Side-chain replacements in a minibinder for 8-oxo-dGTP diphosphatase

The target was a gammaproteobacterial 8-oxo-dGTP diphosphatase. The site comprised a helix, a neighbouring strand and nearby loops, and the binder was a helical protein of 84 residues. All structures and binding effects reported here were computed, and none was measured.

Target sequence: MIRLQVVAGILQKRTGEVLITERVDDGPFHGLWEFPGGKIRTDESIGDALARELFEEIGILPTATEHFIHLQHDYPDRQVEIDFFIVERWKNEPAGLEGQQMSWIDIAALDASMLLPANKPVIKALRQRYAGGAAGTNSYNPQQSGEINQP

Starting binder: PAEAERESEFLRQNREIIEIILQAVIEILKSVKNPENRRRLKSLMRRLYRYTRSDNEARRKRFLEILKDALEEFRKILREEAAQ

The starting binder's first two helices met target Phe55 and Leu97, with polar contacts around them. Each candidate was built from and compared with the reference, the best design up to that point. Replacements always refer to the binder.

The first candidate changed Leu22 to Ile, Lys30 to Val and Met45 to Trp. Leu22 and Met45 had packed against target Phe55, Met45 also against Leu97, and Lys30 against Ala95. The complex was predicted to bind far less tightly than the reference. No reliable pose emerged, possibly because branching or bulk crowded Phe55.

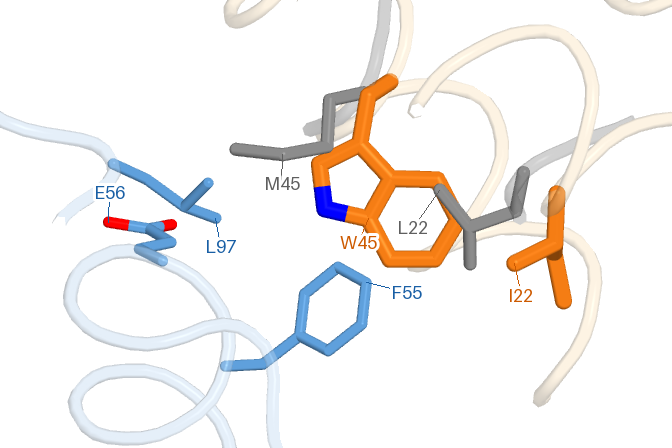
Met45 to Trp and Leu22 to Ile, overlaid on the earlier pose, with old side chains gray, new ones orange and target Phe55, Glu56 and Leu97 blue. Only one of the repeated predictions is pictured each time, with dashes for its possible hydrogen bonds; the text counts only contacts that most of the models share.

Ile26 to Val was paired with Arg46 to Glu. Ile26 had touched target Phe55, and Arg46 had formed a salt bridge with Glu56. Against the reference, predicted binding was weaker. The pose was uncertain, and an acid facing Glu56 may have been repelled.

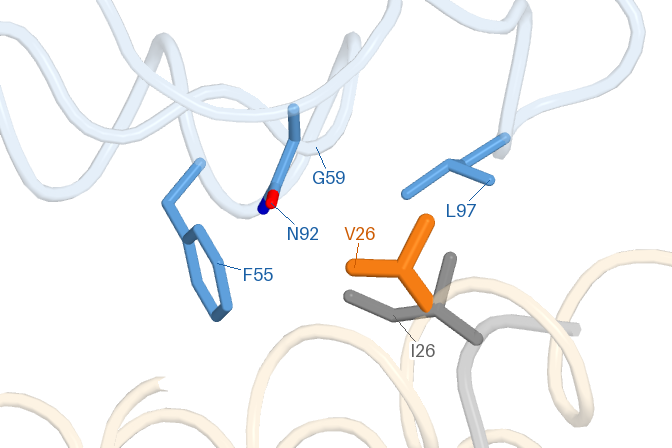
Ile26 to Val near target Phe55, Gly59 and Leu97.

Gln23 to Ile and Tyr49 to Phe removed groups that had hydrogen-bonded to target Asn92 and the Arg52 backbone, respectively. This binder was a stronger predicted hit and became the reference. Ile23 packed against Asn92, while Phe49 kept the tyrosine's packing on Arg52, Phe55 and Leu61 and added Ala51. Binder Glu19 gained a salt bridge to target Lys91. Nonpolar packing apparently outweighed the lost hydrogen bonds.

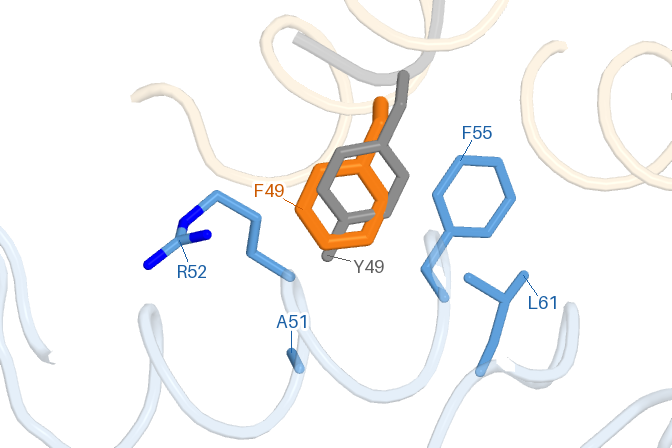
Tyr49 to Phe among target Ala51, Arg52, Phe55 and Leu61.

Glu27 to Gln and Glu81 to Tyr, in the first and third helices, altered residues without persistent target contacts. The model indicated impaired binding. Gln27 grazed target Asn92 and Tyr81 made no steady contact, leaving the decline unexplained.

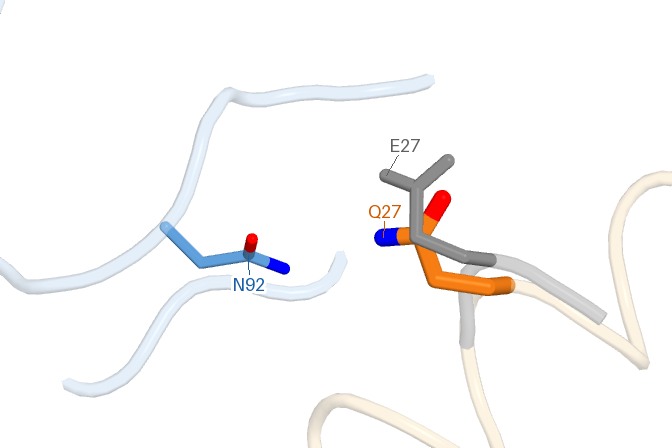
Glu27 to Gln beside target Asn92.

Met45 to Gln and Phe49 to His changed two second-helix residues that had packed on target Phe55. The modelled complex bound much less tightly and had no dependable pose. Polar groups probably suited this hydrophobic patch poorly.

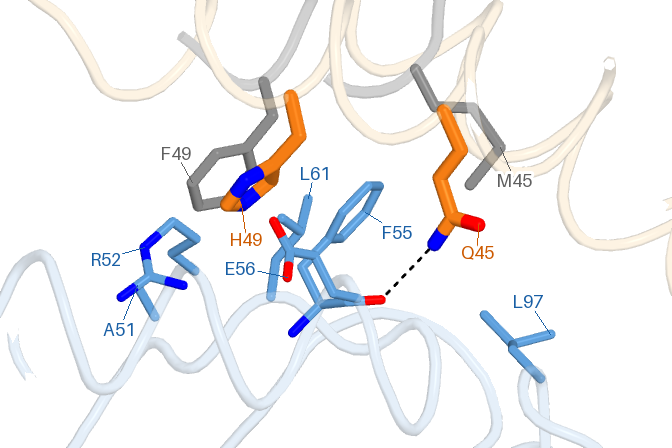
Phe49 to His and Met45 to Gln around target Arg52, Phe55 and Leu97.

Lys42 to Ile accompanied Phe49 to Trp. The lysine had brushed target Leu97, and the ring had lain against Ala51, Arg52, Phe55 and Leu61. Relative to the reference, computed binding was far weaker. The binder could not be placed reliably, perhaps because the indole was too large.

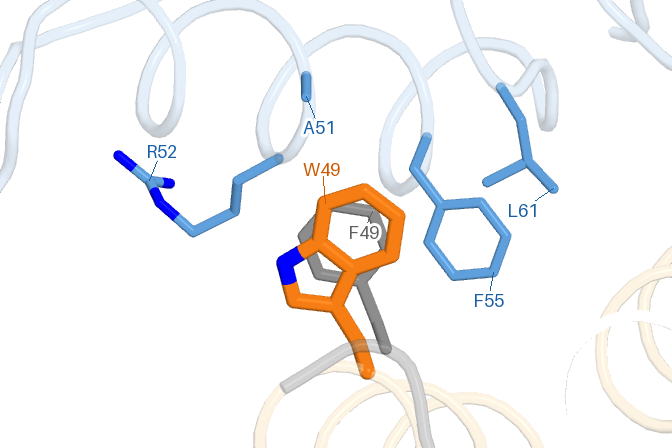
Phe49 to Trp near target Ala51, Arg52, Phe55 and Leu61.

The next candidate combined Glu19 to Asp, Leu22 to Met and Ile26 to Ala. Glu19 had contacted target Leu61 and Lys91, Leu22 had met Phe55, and Ile26 had covered Phe55, Gly59 and Leu97. It was a stronger predicted hit and was carried forward. Asp19 and Met22 kept their predecessors' partners, while Ala26 made only light contact. Binder Leu29, Lys30 and Arg38 gained contacts with the target loop at Ala95 and Leu97, suggesting that reduced bulk let the helices settle closer.

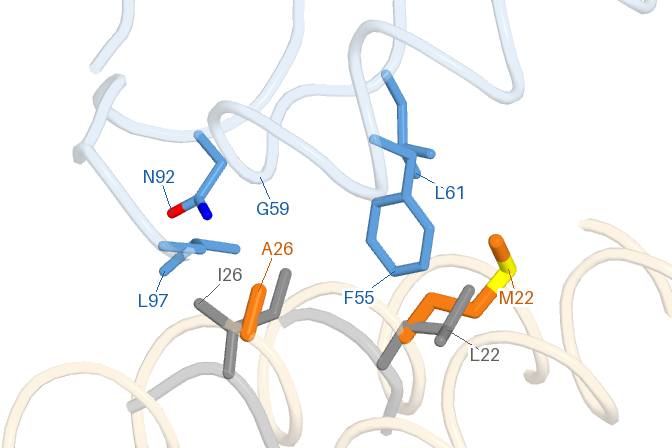
Ile26 to Ala and Leu22 to Met near target Phe55, Gly59 and Leu97.

Ile23 to Leu, Glu27 to Met and Phe49 to Leu came together. Ile23 had packed on target Leu61, Lys91 and Asn92, Glu27 had hydrogen-bonded to Asn92, and Phe49 had met Ala51, Arg52 and Phe55. The model showed severely impaired binding, without a settled pose. All three new residues were hydrophobic, so shape or the missing hydrogen bond may have mattered.

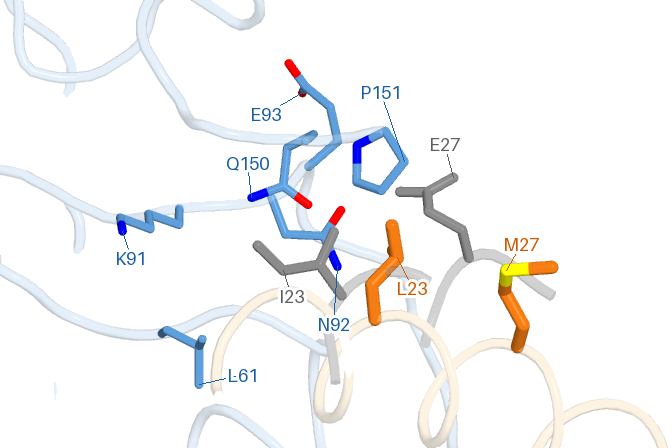
Ile23 to Leu and Glu27 to Met near target Leu61, Lys91 and Asn92.

Lys42 to Leu and Phe49 to Tyr revisited the light contact with target Leu97 and the packing around Phe55. The complex was expected to bind far less tightly, and its pose was unresolved. Tyrosine had docked in the starting design, so either the altered surroundings or Leu42 could have been responsible.

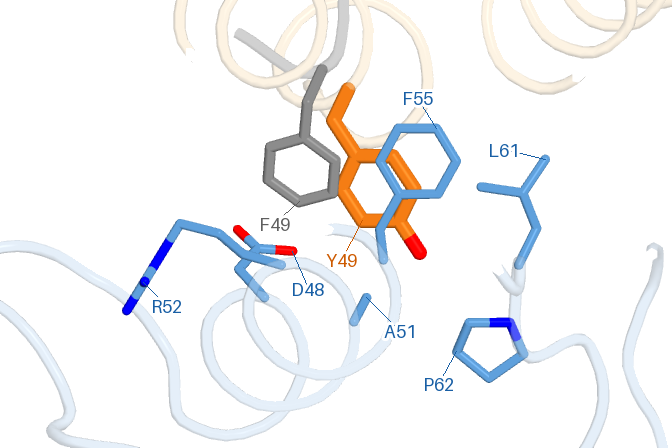
Phe49 to Tyr near target Ala51, Arg52 and Phe55.

Ala58 to Glu changed a third-helix residue with no steady target contact. Against the reference, predicted binding was tighter, and the replacement was kept. Glu58 also stayed clear of the target, so contacts did not explain the gain.

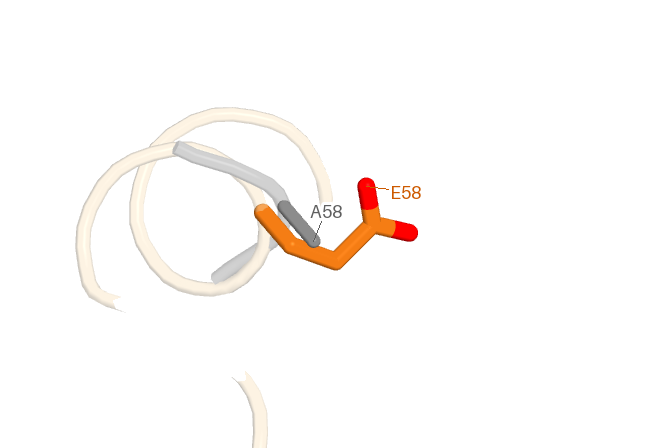
Ala58 to Glu, with no target residue close enough to draw.

Glu16 to Asp joined Glu27 to Gln. Glu16 had lacked a regular partner, and Glu27 had grazed target Asn92. This was a much weaker predicted hit. Asp16 formed a salt bridge with Lys91 and Gln27 hydrogen-bonded to Asn92, but binder Arg53 lost its salt bridge to target Asp48. A gain at one edge may have cost the other its anchor.

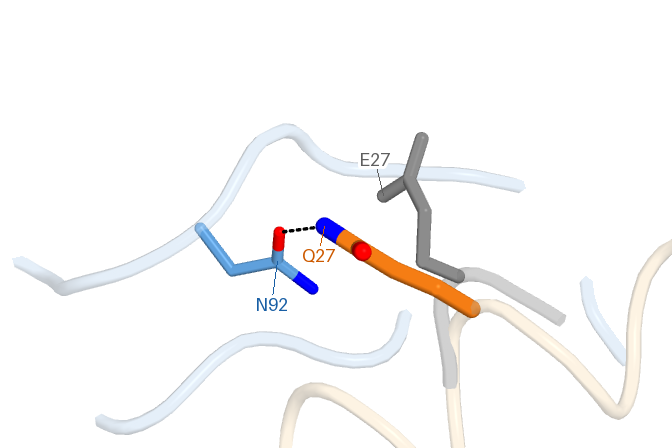
Glu27 to Gln next to target Asn92.

Ile23 to Tyr and Ala26 to His replaced residues that had packed near target Asn92 and lightly touched Phe55 and Gly59, respectively. Modelled binding was greatly impaired. No credible pose was found, suggesting too little room for both rings.

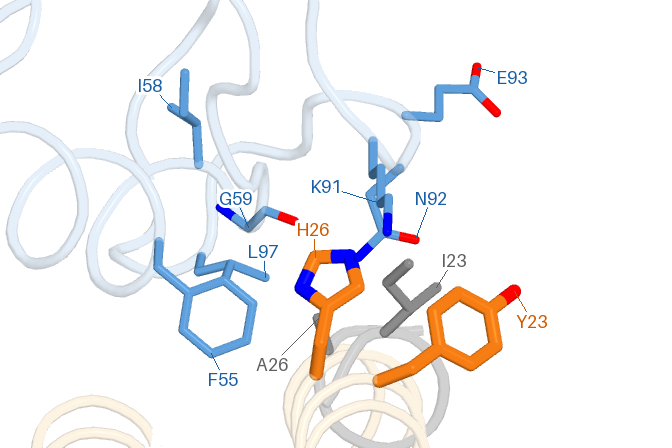
Ala26 to His and Ile23 to Tyr near target Phe55, Gly59 and Asn92.

Asp19 to Phe, Ile23 to Met and Met45 to Leu altered the salt bridge to target Lys91, the packing beside it and the contact with Phe55 and Leu97. The complex was predicted to bind much less tightly. Its pose was indeterminate, and losing the charge pair plausibly contributed.

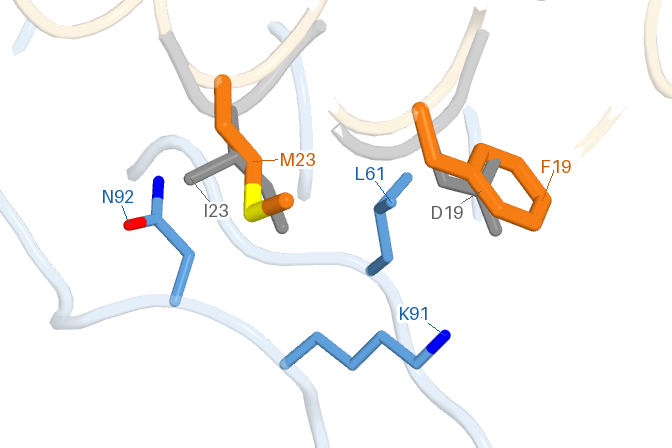
Ile23 to Met and Asp19 to Phe near target Leu61, Lys91 and Asn92.

Ile23 to Glu was combined with Ala26 to Val. Ile23 had rested on target Leu61, Lys91 and Asn92, and Ala26 had skimmed the surface around Gly59. Compared with the reference, computed binding was far weaker. Val26 packed on Phe55, Gly59 and Leu97, but Glu23 and Asp19 both lost Leu61. Uncovering that hydrophobic residue may have outweighed the added packing.

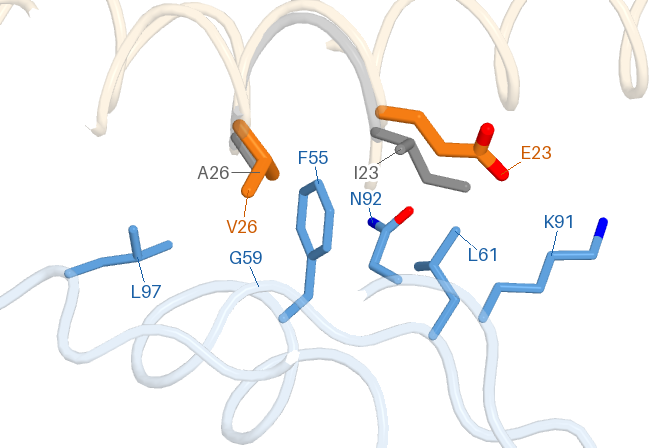
Ala26 to Val and Ile23 to Glu near target Phe55, Gly59 and Leu61.

Glu16 to Leu, Asp19 to Gly and Arg53 to His changed one unengaged residue and the salt-bridge partners of target Lys91 and Asp48. The binder was a far weaker predicted hit, with no trustworthy pose. Removing both charge pairs was a likely cause, and glycine may also have loosened the helix.

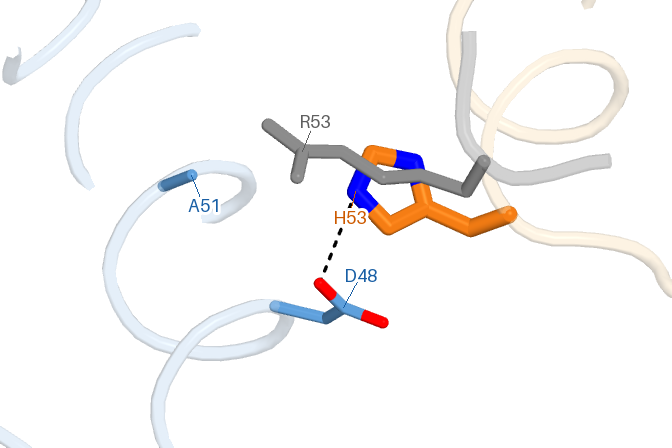
Arg53 to His near target Asp48 and Ala51.

Glu27 to Gln was next paired with Lys30 to Val. Glu27 had brushed target Asn92, and Lys30 had packed on Ala95. The model indicated improved binding, and both replacements were retained. Gln27 hydrogen-bonded to Asn92, Val30 lightly touched Ala95 and Leu97, and binder Ala26 packed on target Gly59. The pair may have fitted the loop better, although each had appeared in weaker candidates.

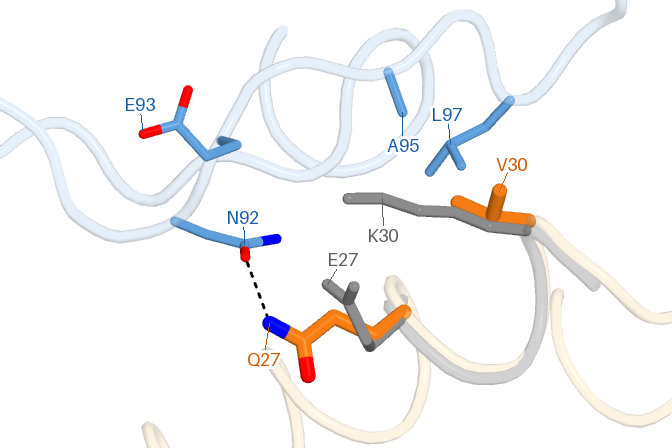
Lys30 to Val and Glu27 to Gln along target Asn92, Ala95 and Leu97.

Glu16 to Asp and Val30 to Arg altered an unengaged residue and the light contact with target Ala95 and Leu97. The modelled complex bound far less tightly. Asp16 grazed Lys91, Arg30 packed on Ala95, and binder Ala26 traded Gly59 for Phe55. Both Asp16 candidates had now fared poorly, perhaps because aspartate favors helices less than glutamate, though it was never tested alone.

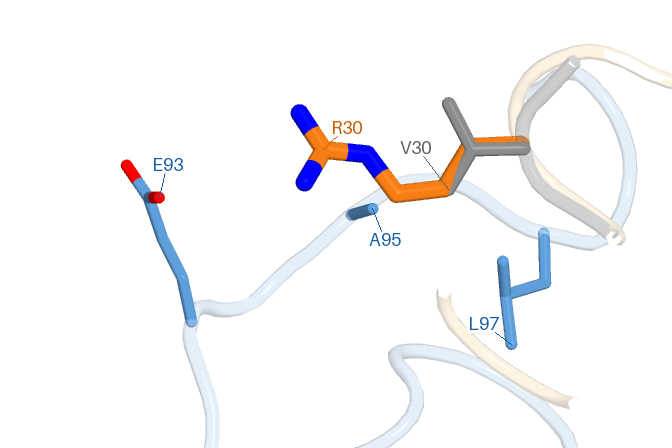
Val30 to Arg near target Glu93, Ala95 and Leu97.

Glu9 to Arg, Gln13 to Glu and Leu78 to Ile involved no residue in steady contact with the target. Predicted binding was weaker than for the reference. The new residues stayed off the interface, and small contact shifts elsewhere offered no clear explanation.

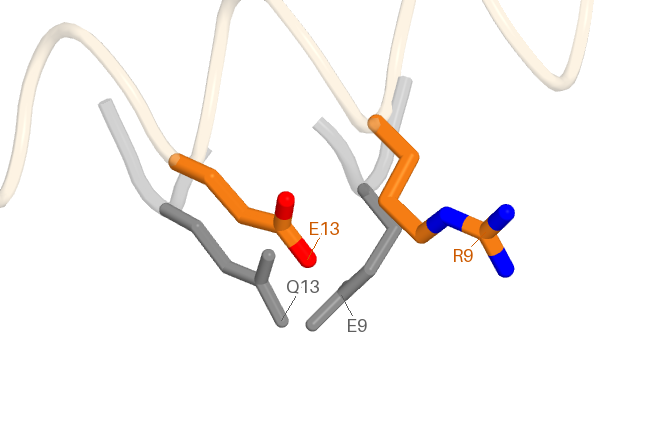
Glu9 to Arg and Gln13 to Glu, with no target residue near enough to draw.

Phe49 to Ile replaced the ring lying against target Ala51 and Arg52. This was a weaker predicted hit. Ile49 packed on Arg52, Phe55 and Glu56 but missed Ala51, suggesting that a flat ring fitted this helix better than a branched chain.

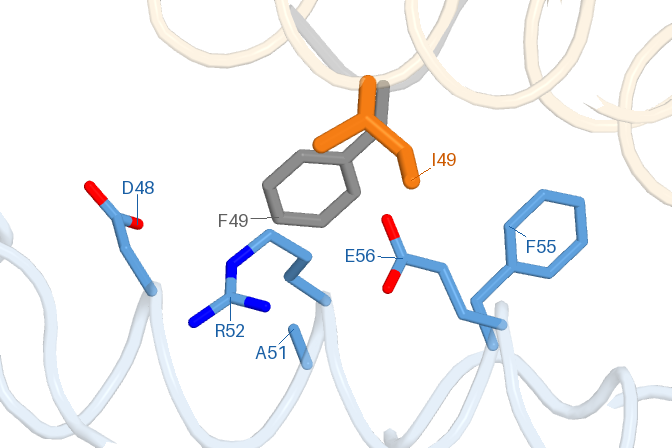
Phe49 to Ile near target Ala51, Arg52, Phe55 and Glu56.

The best design overall carried Asp19, Met22, Ile23, Ala26, Gln27, Val30, Phe49 and Glu58. It was predicted to bind far better than the start, with a confidently modelled interface.

Final binder: PAEAERESEFLRQNREIIDIIMIAVAQILVSVKNPENRRRLKSLMRRLFRYTRSDNEERRKRFLEILKDALEEFRKILREEAAQ

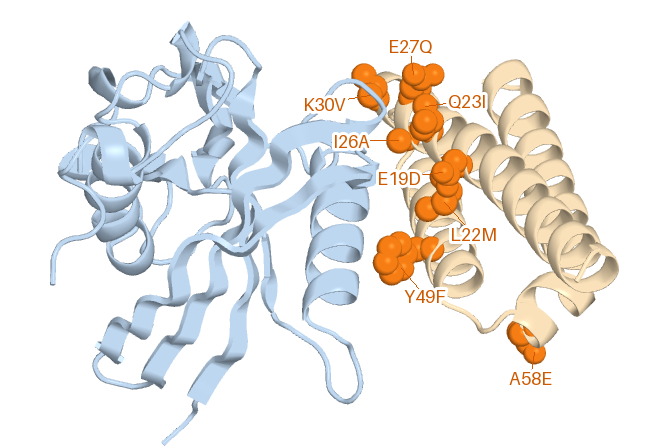
The final complex, with the target pale blue, the binder pale orange and side chains differing from the start as orange spheres.

The predictions favored a hydrophobic center, with binder Met22 and Met45 on target Phe55, and binder Leu29 and Met45 on target Leu97. They also favored Phe49 against the target helix, branched Ile23 over target Leu61 and small Ala26 opposite target Gly59. At the rim, binder Asp19 and Arg53 paired with target Lys91 and Asp48, while binder Gln27 and Arg38 hydrogen-bonded to target Asn92 and the Leu97 backbone. Candidates fared poorly with large rings at binder positions 23, 26 or 45, polar replacements at 23 or 45, departures from Phe49, or loss of the rim salt bridges. Among the retained residues, only Phe49 and Glu58 were tested by single replacements, so the other preferences remained inferences from combinations.